# Side chains at the interface of a minibinder and a TNase-like protein

The target was a TNase-like domain-containing protein from Rhodobacterales, and the sequence used may represent a single domain of it. The site was a set of strands and adjoining loops, where hydrophobic side chains lay among charged ones.

Target sequence: MRFLLALLLFSFVAAPQAHADRLTGVASVIDGDTLEIRGQRIRLHGIDAPESRQLCATAEGQRWRCGQQAALSLADRIGRRQVSCTVRDIDRYGRFIAVCHQDGSDLNGWLVREGWAVAYRQYSRDYIRDENEASSARRNIWSGRFDMPWDWRRAQRGG

Starting binder, 63 residues: DSKEFFKLLERYVKRNPGDKALQALYDAIREAGGVLEAIKVLTAENFEAFLTFGQMITREARQ

Computed backbone of the complex, before any changes:
């Protein structure tokens, strides 16, 4: 029986309706808490990563590019496999604010648990335990001293 | 804030009545009852308009 069945599938392609409250695709990492999927910018809900230009200190006081490393670590974690994001909110610029999963794992939680981001308690309590784990284990940004990302942003604005 | 996004879109379509793609997006958001409600059911064309407008207001904010 040759490939005659393949012709029947052509007639049944339904027009896609975008279900953008759950956006799935290969993600580009913009920074440690921002993705882009199919042109849509996505801010990761409930967490805050060091800014792209932000530096941290090691336990020995050596400065390191923790903002860039957070982004690189997220990109390495994601690889080329699909990411699925569930939208919680839209910001004034049309970015999705979302919780993103890969292979059933919460990427927002993973970033905090690995010490690449902090729990943003004003927005969510979901990642507090992940943060406690990262800080107790002295992972990555917790291995030395660093400014909270919101404090660092304020200092950059002169405030 | 999805309300601020909607206000910016509303202002744009009032000033640009010939932009049929963003007019259709605006109508879809109104019919759905808000931006968060609309993104659950946007057509592919309306989602593309959403992306385009988001990029537009991001560029304008950088002046």
């Amino acid at each position: 029986m040759r490939f005659l069945l393949a012709l029947l599938l052509f007639s049944f392609v339904a027009a896609p309706q975008a279900h953008a409250d759950r956006l799935t695709g290969v993600a580009s990492v913009i920074d440690g808490d921002t993705l882009e999927i199919r042109g849509q910018r996505i801010r990761l809900h409930g967490i805050d990563a060091p800014e792209s230009r932000q530096l941290c200190a090691t336990a020995e006081g050596q400065r390191w590019r923790c903002g860039q490393q957070a982004a690189l670590s997220l990109a390495d974690r994601i690889g080329r496999r699909q990411v699925s994001c569930t939208v919680r909110d839209i910001d004034r610029y049309g970015r999705f604010i979302a919780v993103c999963h890969q292979d059933g794992s919460d990427l927002n939680g993973w970033l905090v648990r690995e010490g690449w981001a902090v729990a943003y308690r004003q927005y969510s309590r979901d990642y507090i335990r992940d943060e406690n784990e990262a800080s107790s284990a002295r992972r990555n940004i917790w291995s030395g001293r660093f400014d909270m990302p919101w404090d660092w942003r304020r200092a950059q604005r002169g405030g | 804030d999805s309300k601020e996004f909607f206000k910016l879109l509303e202002r744009y379509v009032k000033r640009n009545p010939g932009d049929k793609a963003l007019q259709a997006l605006y109508d879809a958001i109104r019919e759905a009852g808000g931006v968060l409600e609309a993104i659950k059911v946007l057509t592919a064309e309306n989602f593309e308009a959403f992306l385009t407008f988001g990029q537009m207001i991001t560029r304008e904010a950088r002046q």

All structures and effects on binding described here were computed rather than measured, and they may be mistaken.

In the starting model, the binder's N-terminus and helix 1 lay along the target stretch from Ile90 to Gly94. Helix 3 reached both the target's Ile90 and its segment from His19 to Asp21, while helix 4 faced target residues including Gln40, Tyr93 and Phe96. Each step edited the best binder so far, called the baseline, and was compared with it.

## Step 1: Position 51

Isoleucine in place of Leu51, in helix 4, came out ahead in the prediction and entered the baseline. Leucine had rested against the target's Gln40; isoleucine kept that contact and also reached the adjacent Gly39. The binder's Phe50 now touched Gln40 too. Moving the branch closer to the backbone probably gave a closer fit at the same side-chain volume.

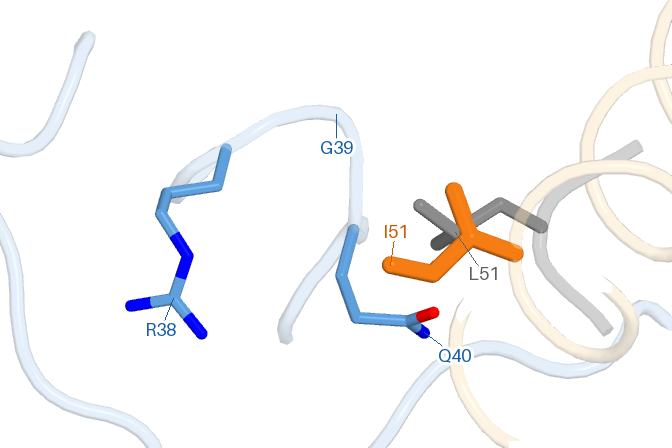
Isoleucine in place of Leu51 near the target's Arg38, Gly39 and Gln40, with the old side chain gray, the new one orange and target residues blue. In every panel, a dashed line is a polar contact in that particular model; the text goes by what most predictions agree on, which may be fewer bonds.

## Step 2: Positions 35 and 39

Phenylalanine in place of Val35 and serine in place of Ile39, both in helix 3, came out far behind in the prediction. Both original residues had leaned on the target's Ile90, and Ile39 also met its Asp21 and Val87. The variant could not be placed reliably. Crowding at 35 or lost hydrophobic surface at 39 could have been responsible, and neither edit was kept.

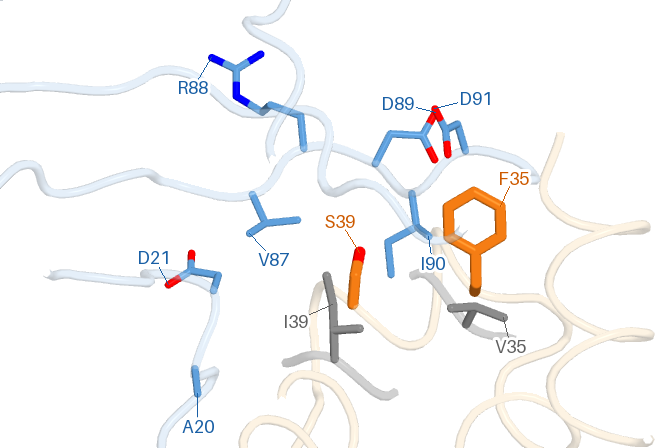
Phenylalanine in place of Val35 and serine in place of Ile39, with target residues including Asp21, Val87 and Ile90.

## Step 3: Position 57

Valine in place of Ile57, in helix 4, was expected to help and was carried forward. Both side chains sat against the target's Tyr93, and elsewhere the binder's Ile39 gained packing against the target's Ala20. Removing a carbon may have let the helix settle more comfortably, though the contacts offered little explanation.

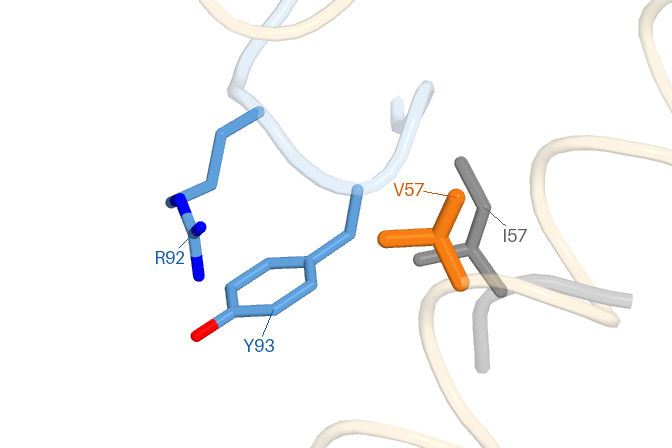
Valine in place of Ile57, beside the target's Arg92 and Tyr93.

## Step 4: Position 47

With leucine in place of Phe47, in helix 4, the design came out behind in the prediction, so phenylalanine stayed. Its ring had touched the target's Ala20, Leu23, Gln40 and Phe96, whereas leucine reached only Ala18 and Ala20. The binder's Phe50 also lost its contact with Gln40. Hydrophobicity alone apparently could not replace the reach and broad face of the ring.

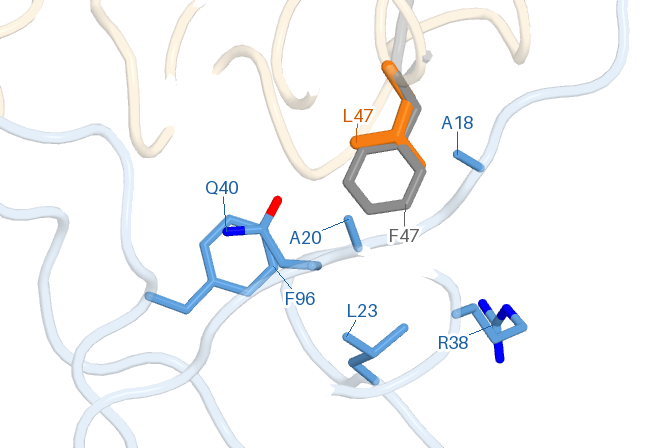
Leucine in place of Phe47, among the target's Ala18, Ala20, Leu23, Gln40 and Phe96.

## Step 5: Position 35

Threonine in place of Val35 was expected to hurt badly and was dropped. Valine had lain against the target's Ile90, and the variant had no dependable binding arrangement. Threonine has almost the shape of valine, with a hydroxyl where a methyl would be, so the likely cost was putting a polar group against a hydrocarbon surface.

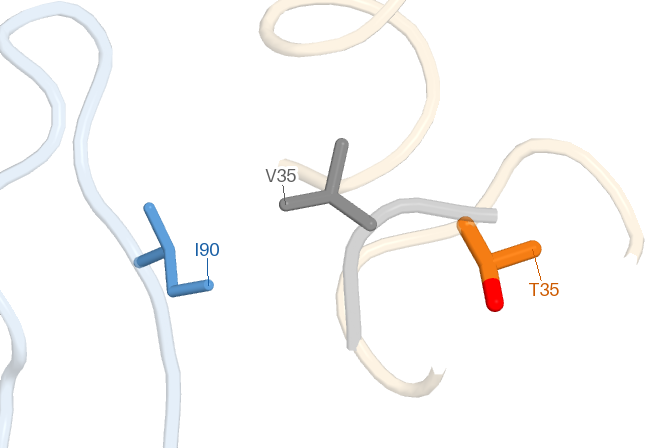
Threonine in place of Val35 near the target's Ile90, with the variant laid onto the baseline's pose.

## Step 6: Positions 2 and 35

Tyrosine in place of Ser2, in helix 1, together with threonine in place of Val35, came out far behind in the prediction. In the baseline, which stood, Ser2 shared a main-chain hydrogen bond with the target's Ile90 and Val35 packed against the same residue. No trustworthy complex emerged for the variant. Since threonine alone had done as much, this step said little about tyrosine.

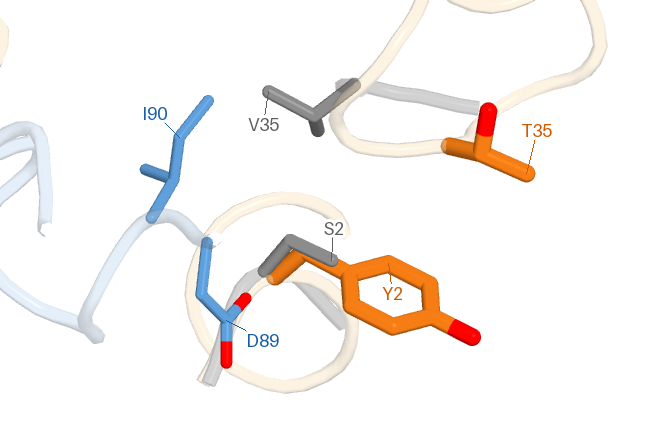
Tyrosine in place of Ser2 and threonine in place of Val35, overlaid on the baseline's pose near the target's Asp89 and Ile90.

## Step 7: Positions 1 and 4

The pairing of methionine in place of Asp1, at the N-terminus, and glutamine in place of Glu4, in helix 1, was expected to hurt and was not kept. Aspartate had only grazed the target's Ile90, Asp91 and Arg92, while methionine settled against Asp91. Glutamine still touched Arg92 but lacked glutamate's salt bridge to it.

Farther away, the binder's Lys40 lost a backbone hydrogen bond to the target's His19, and the binder's Arg62 was no longer close to the target's Arg41. The missing salt bridge was a plausible cost, but this comparison could not separate the edits.

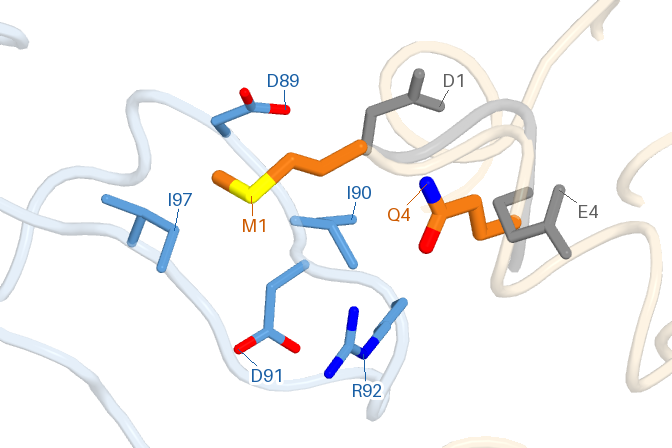
Methionine in place of Asp1 and glutamine in place of Glu4, by the target's Ile90, Asp91 and Arg92.

## Step 8: Positions 4 and 42

A variant with leucine in place of Glu4 and glutamine in place of Leu42 came out far behind in the prediction and was set aside. Glu4 had paired with the target's Arg92, while Leu42, in the loop after helix 3, had made a main-chain hydrogen bond with the target's Ala18. The new binder's position was uncertain. Leucine cannot form a salt bridge, and glutamine may have unsettled the loop, but their shares were unknown.

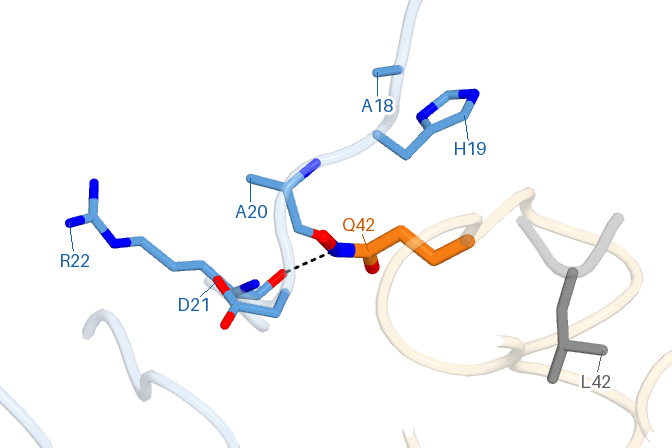
Glutamine in place of Leu42, alongside the target segment from Ala18 to Arg22.

## Step 9: Position 4

On its own, glutamine in place of Glu4 came out behind in the prediction, and glutamate remained. As in step 7, packing against the target's Arg92 survived without the salt bridge, and the binder's Arg62 no longer approached the target's Arg41. Because glutamine is nearly the size of glutamate, the result pointed to the value of negative charge here.

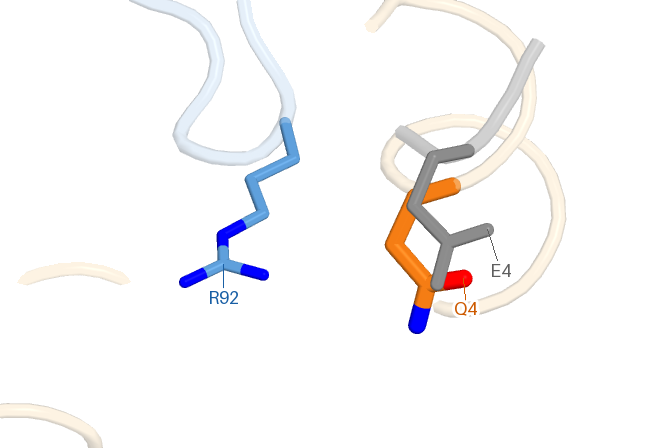
Glutamine in place of Glu4, next to the target's Arg92.

## Step 10: Position 62

Glutamate in place of Arg62, near the end of helix 4, was expected to help, and this variant became the baseline. Arginine had put a positive charge near the target's Arg41; glutamate formed a salt bridge with it. Turning repulsion into attraction was the simplest explanation.

The binder also shifted on the target. Its Phe5 left the target's Arg92, Tyr93 and Gly94 for Ile90, its Ile39 picked up the target's Asp89, and its Leu42 gained a main-chain hydrogen bond with the target's Ala20. Some of the benefit may have come from that rearrangement.

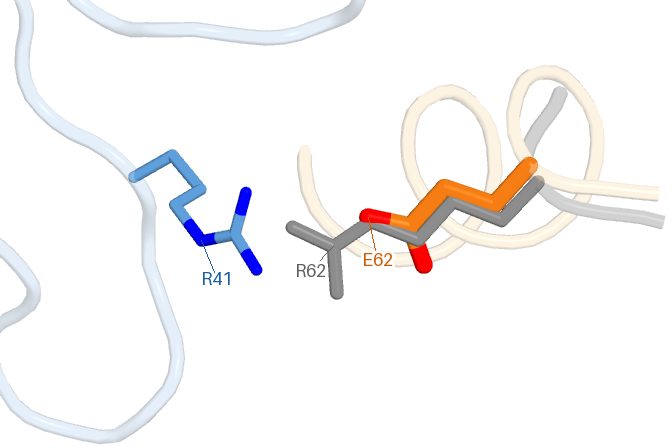
Glutamate in place of Arg62 near the target's Arg41, with the old binder laid onto the new pose.

## Step 11: Positions 40 and 47

Glutamine in place of Lys40, in helix 3, and tryptophan in place of Phe47 were together expected to hurt severely, leaving the baseline unchanged. Lysine had only brushed the target's His19, but phenylalanine now nestled among the target's Ala20, Asp21, Arg22, Leu23, Val87 and Phe96. The variant found no convincing placement. The larger indole may not have fitted, although neither edit was tested alone.

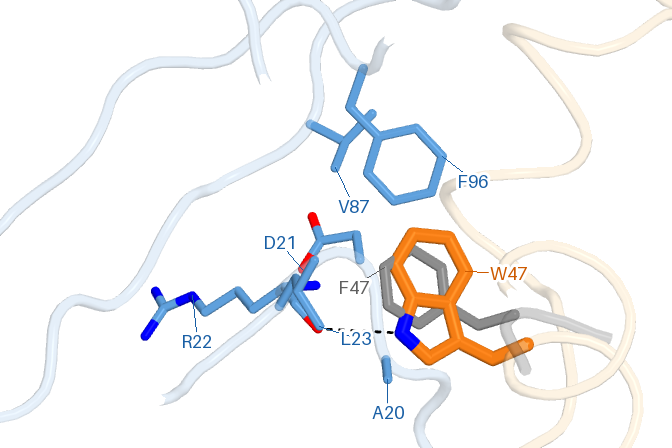
Tryptophan in place of Phe47, with the target's Ala20 to Leu23, Val87 and Phe96.

## Step 12: Positions 8 and 36

With glutamine in place of Leu8, in helix 1, and alanine in place of Leu36, in helix 3, the design came out ahead in the prediction. Both edits joined the baseline. Leu8 had scarcely reached the target's Arg92, whereas glutamine hydrogen-bonded to its backbone. Alanine gave up leucine's packing against the target's Asp89 and only skimmed that residue and Arg88.

Meanwhile, the binder's Ser2 exchanged its main-chain bond with the target's Ile90 for a hydrogen bond to Asp89, and the binder's Ile39 gained contact with the target's Arg88. The new polar contact, the reduced bulk or both could have mattered.

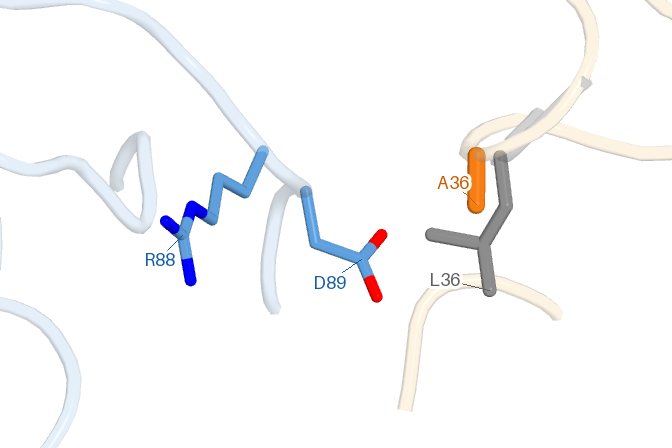
Alanine in place of Leu36, opposite the target's Arg88 and Asp89.

## Step 13: Position 47

Leucine in place of Phe47, tried on this newer baseline, came out far behind in the prediction and was discarded. The ring had spanned from the target's Ala20 to Leu23 segment across to Val87 and Phe96. Unlike in step 4, the leucine variant could not be positioned with any assurance, which suggested that the interface had come to depend more heavily on the ring.

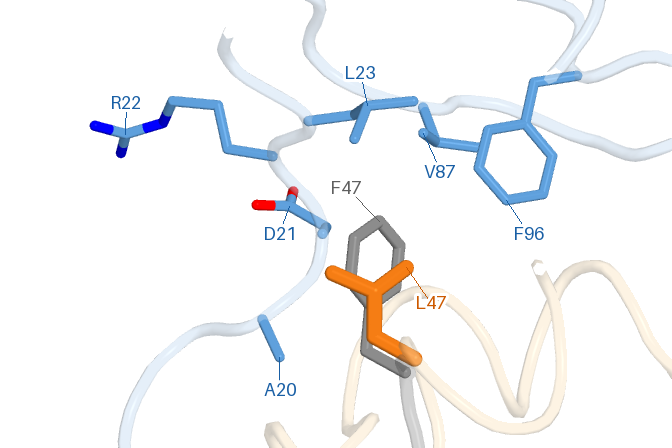
Leucine in place of Phe47, amid the target's Ala20 to Leu23, Val87 and Phe96.

## Step 14: Position 47

Histidine in place of Phe47 was expected to hurt greatly, and phenylalanine was retained. There was no reliable complex in which to inspect the new contacts. Histidine is flat and aromatic but smaller and more polar, which probably made it a poor partner for the target's Leu23, Val87 and Phe96.

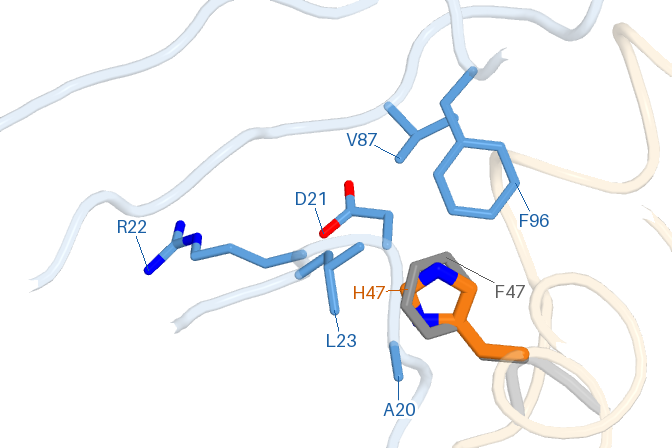
Histidine in place of Phe47, superposed on the baseline's pose near the target's Leu23, Val87 and Phe96.

## Step 15: Position 1

Taken alone, methionine in place of Asp1 came out behind in the prediction and was not adopted. It again replaced aspartate's glancing contacts with packing against the target's Asp91, but the binder's Gln8 lost its hydrogen bond to the backbone of the target's Arg92. The added contact may have been worth less than the one it disturbed.

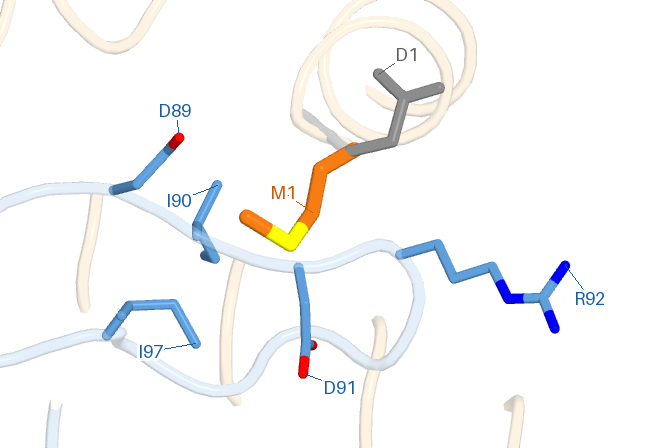
Methionine in place of Asp1, near the target's Ile90, Asp91 and Arg92.

## Step 16: Position 39

Lysine in place of Ile39 was expected to hurt a great deal, so the baseline held. Isoleucine had lain along the target strand at Val87, Arg88 and Asp89; with lysine, the binding mode was unresolved. A flexible, charged side chain presumably could not reproduce that compact packing, and Arg88 might also have repelled it.

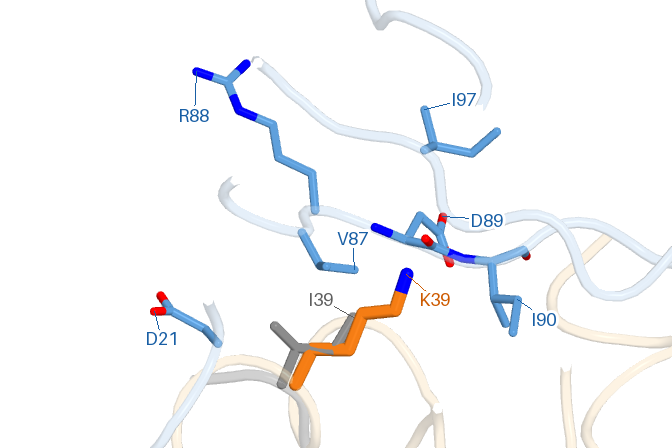
Lysine in place of Ile39, laid onto the baseline's pose by the target's Asp21 and Val87 to Ile90.

## Step 17: Position 2

Tyrosine in place of Ser2, this time as the only edit, came out far behind in the prediction. Serine, which was kept, had hydrogen-bonded to the target's Asp89, while the variant gave no credible arrangement. Tyrosine also carries a hydroxyl, but at the end of a bulky ring that probably could not fit so close to the target strand.

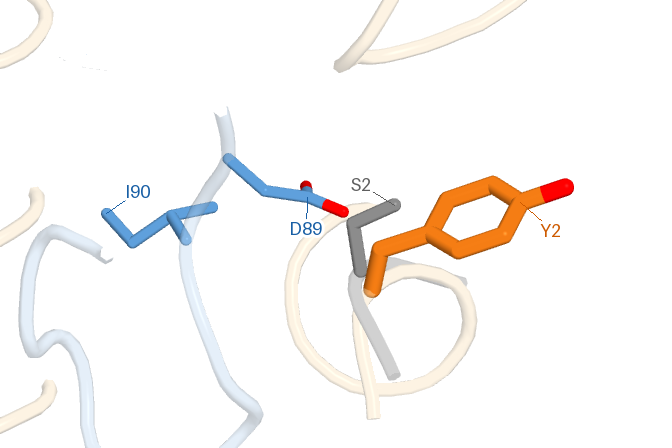
Tyrosine in place of Ser2, overlaid on the baseline's pose beside the target's Asp89 and Ile90.

## Step 18: Position 50

Methionine in place of Phe50, in helix 4, came out about level in the prediction and did not displace the baseline. Phenylalanine had touched the target's Ile90 and Phe96, and methionine kept only Phe96. The binder's Ile39 also lost contact with the target's Arg88, and its Gln55 lost a backbone hydrogen bond to the target's Gln40. The contacts did not explain why these losses cost so little.

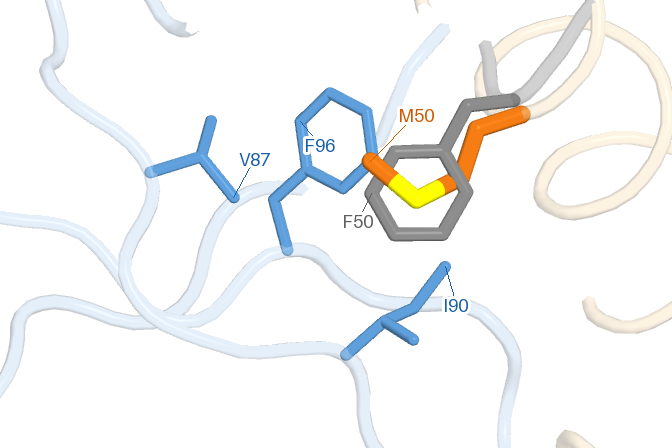
Methionine in place of Phe50, with the target's Val87, Ile90 and Phe96.

## Step 19: Positions 40 and 62

Threonine in place of Lys40, combined with glutamine in place of Glu62, was expected to hurt heavily, and neither was kept. Where lysine had hardly met the target's His19, threonine made a backbone hydrogen bond to it. Glutamine lost the salt bridge and made only faint contact with the target's Arg41. That loss probably contributed, but without either edit alone the size of the drop could not be assigned to it.

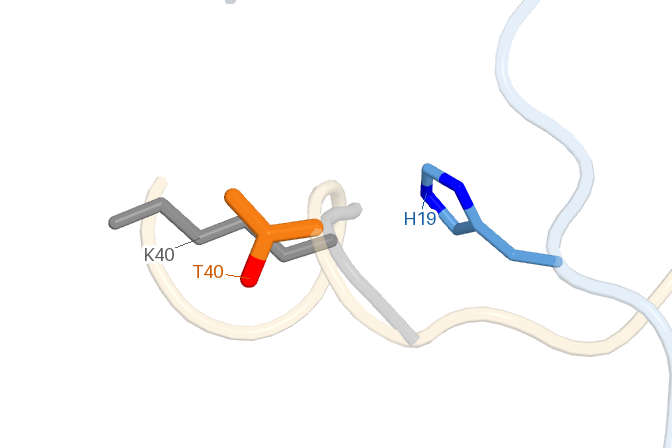
Threonine in place of Lys40, close to the target's His19.

## The resulting design

The best design was the baseline from step 12, which came out far ahead of the start in the prediction and had a confidently modelled interface. It carried glutamine in place of Leu8, alanine in place of Leu36, isoleucine in place of Leu51, valine in place of Ile57 and glutamate in place of Arg62.

Final binder: DSKEFFKQLERYVKRNPGDKALQALYDAIREAGGVAEAIKVLTAENFEAFITFGQMVTREAEQ

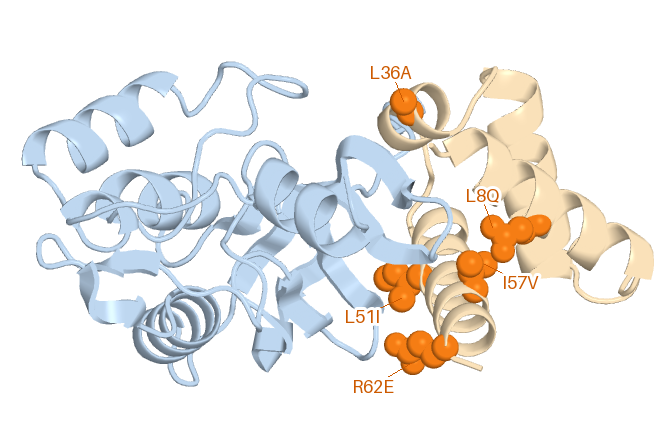
The whole final complex, with the target pale blue, the binder pale orange and the side chains that differ from the start as orange spheres.

## What this target wanted from a binder

The predictions favored a hydrophobic center built on the binder's Phe47, facing the target's Leu23, Val87 and Phe96, supported by branched nonpolar residues at binder positions 35 and 39. Along helix 4, they preferred isoleucine at 51 and valine at 57, which ended up against the target's Phe96 and Tyr93, respectively. Position 50 accepted either phenylalanine or methionine.

Around that center, they favored glutamates at binder positions 4 and 62, opposite the target's Arg92 and Arg41, although only Glu62 retained a salt bridge in the final model. A small serine suited position 2, beside the target's Asp89, and aspartate was preferred to methionine at position 1. Glutamine at 8 and alanine at 36 were favored as a pair.

The predictions argued against polar or charged side chains at binder positions 35 and 39, a bulky ring at 2, and leucine or histidine at 47. They also disfavored neutralizing the binder's Glu4 or setting a positive charge beside the target's Arg41.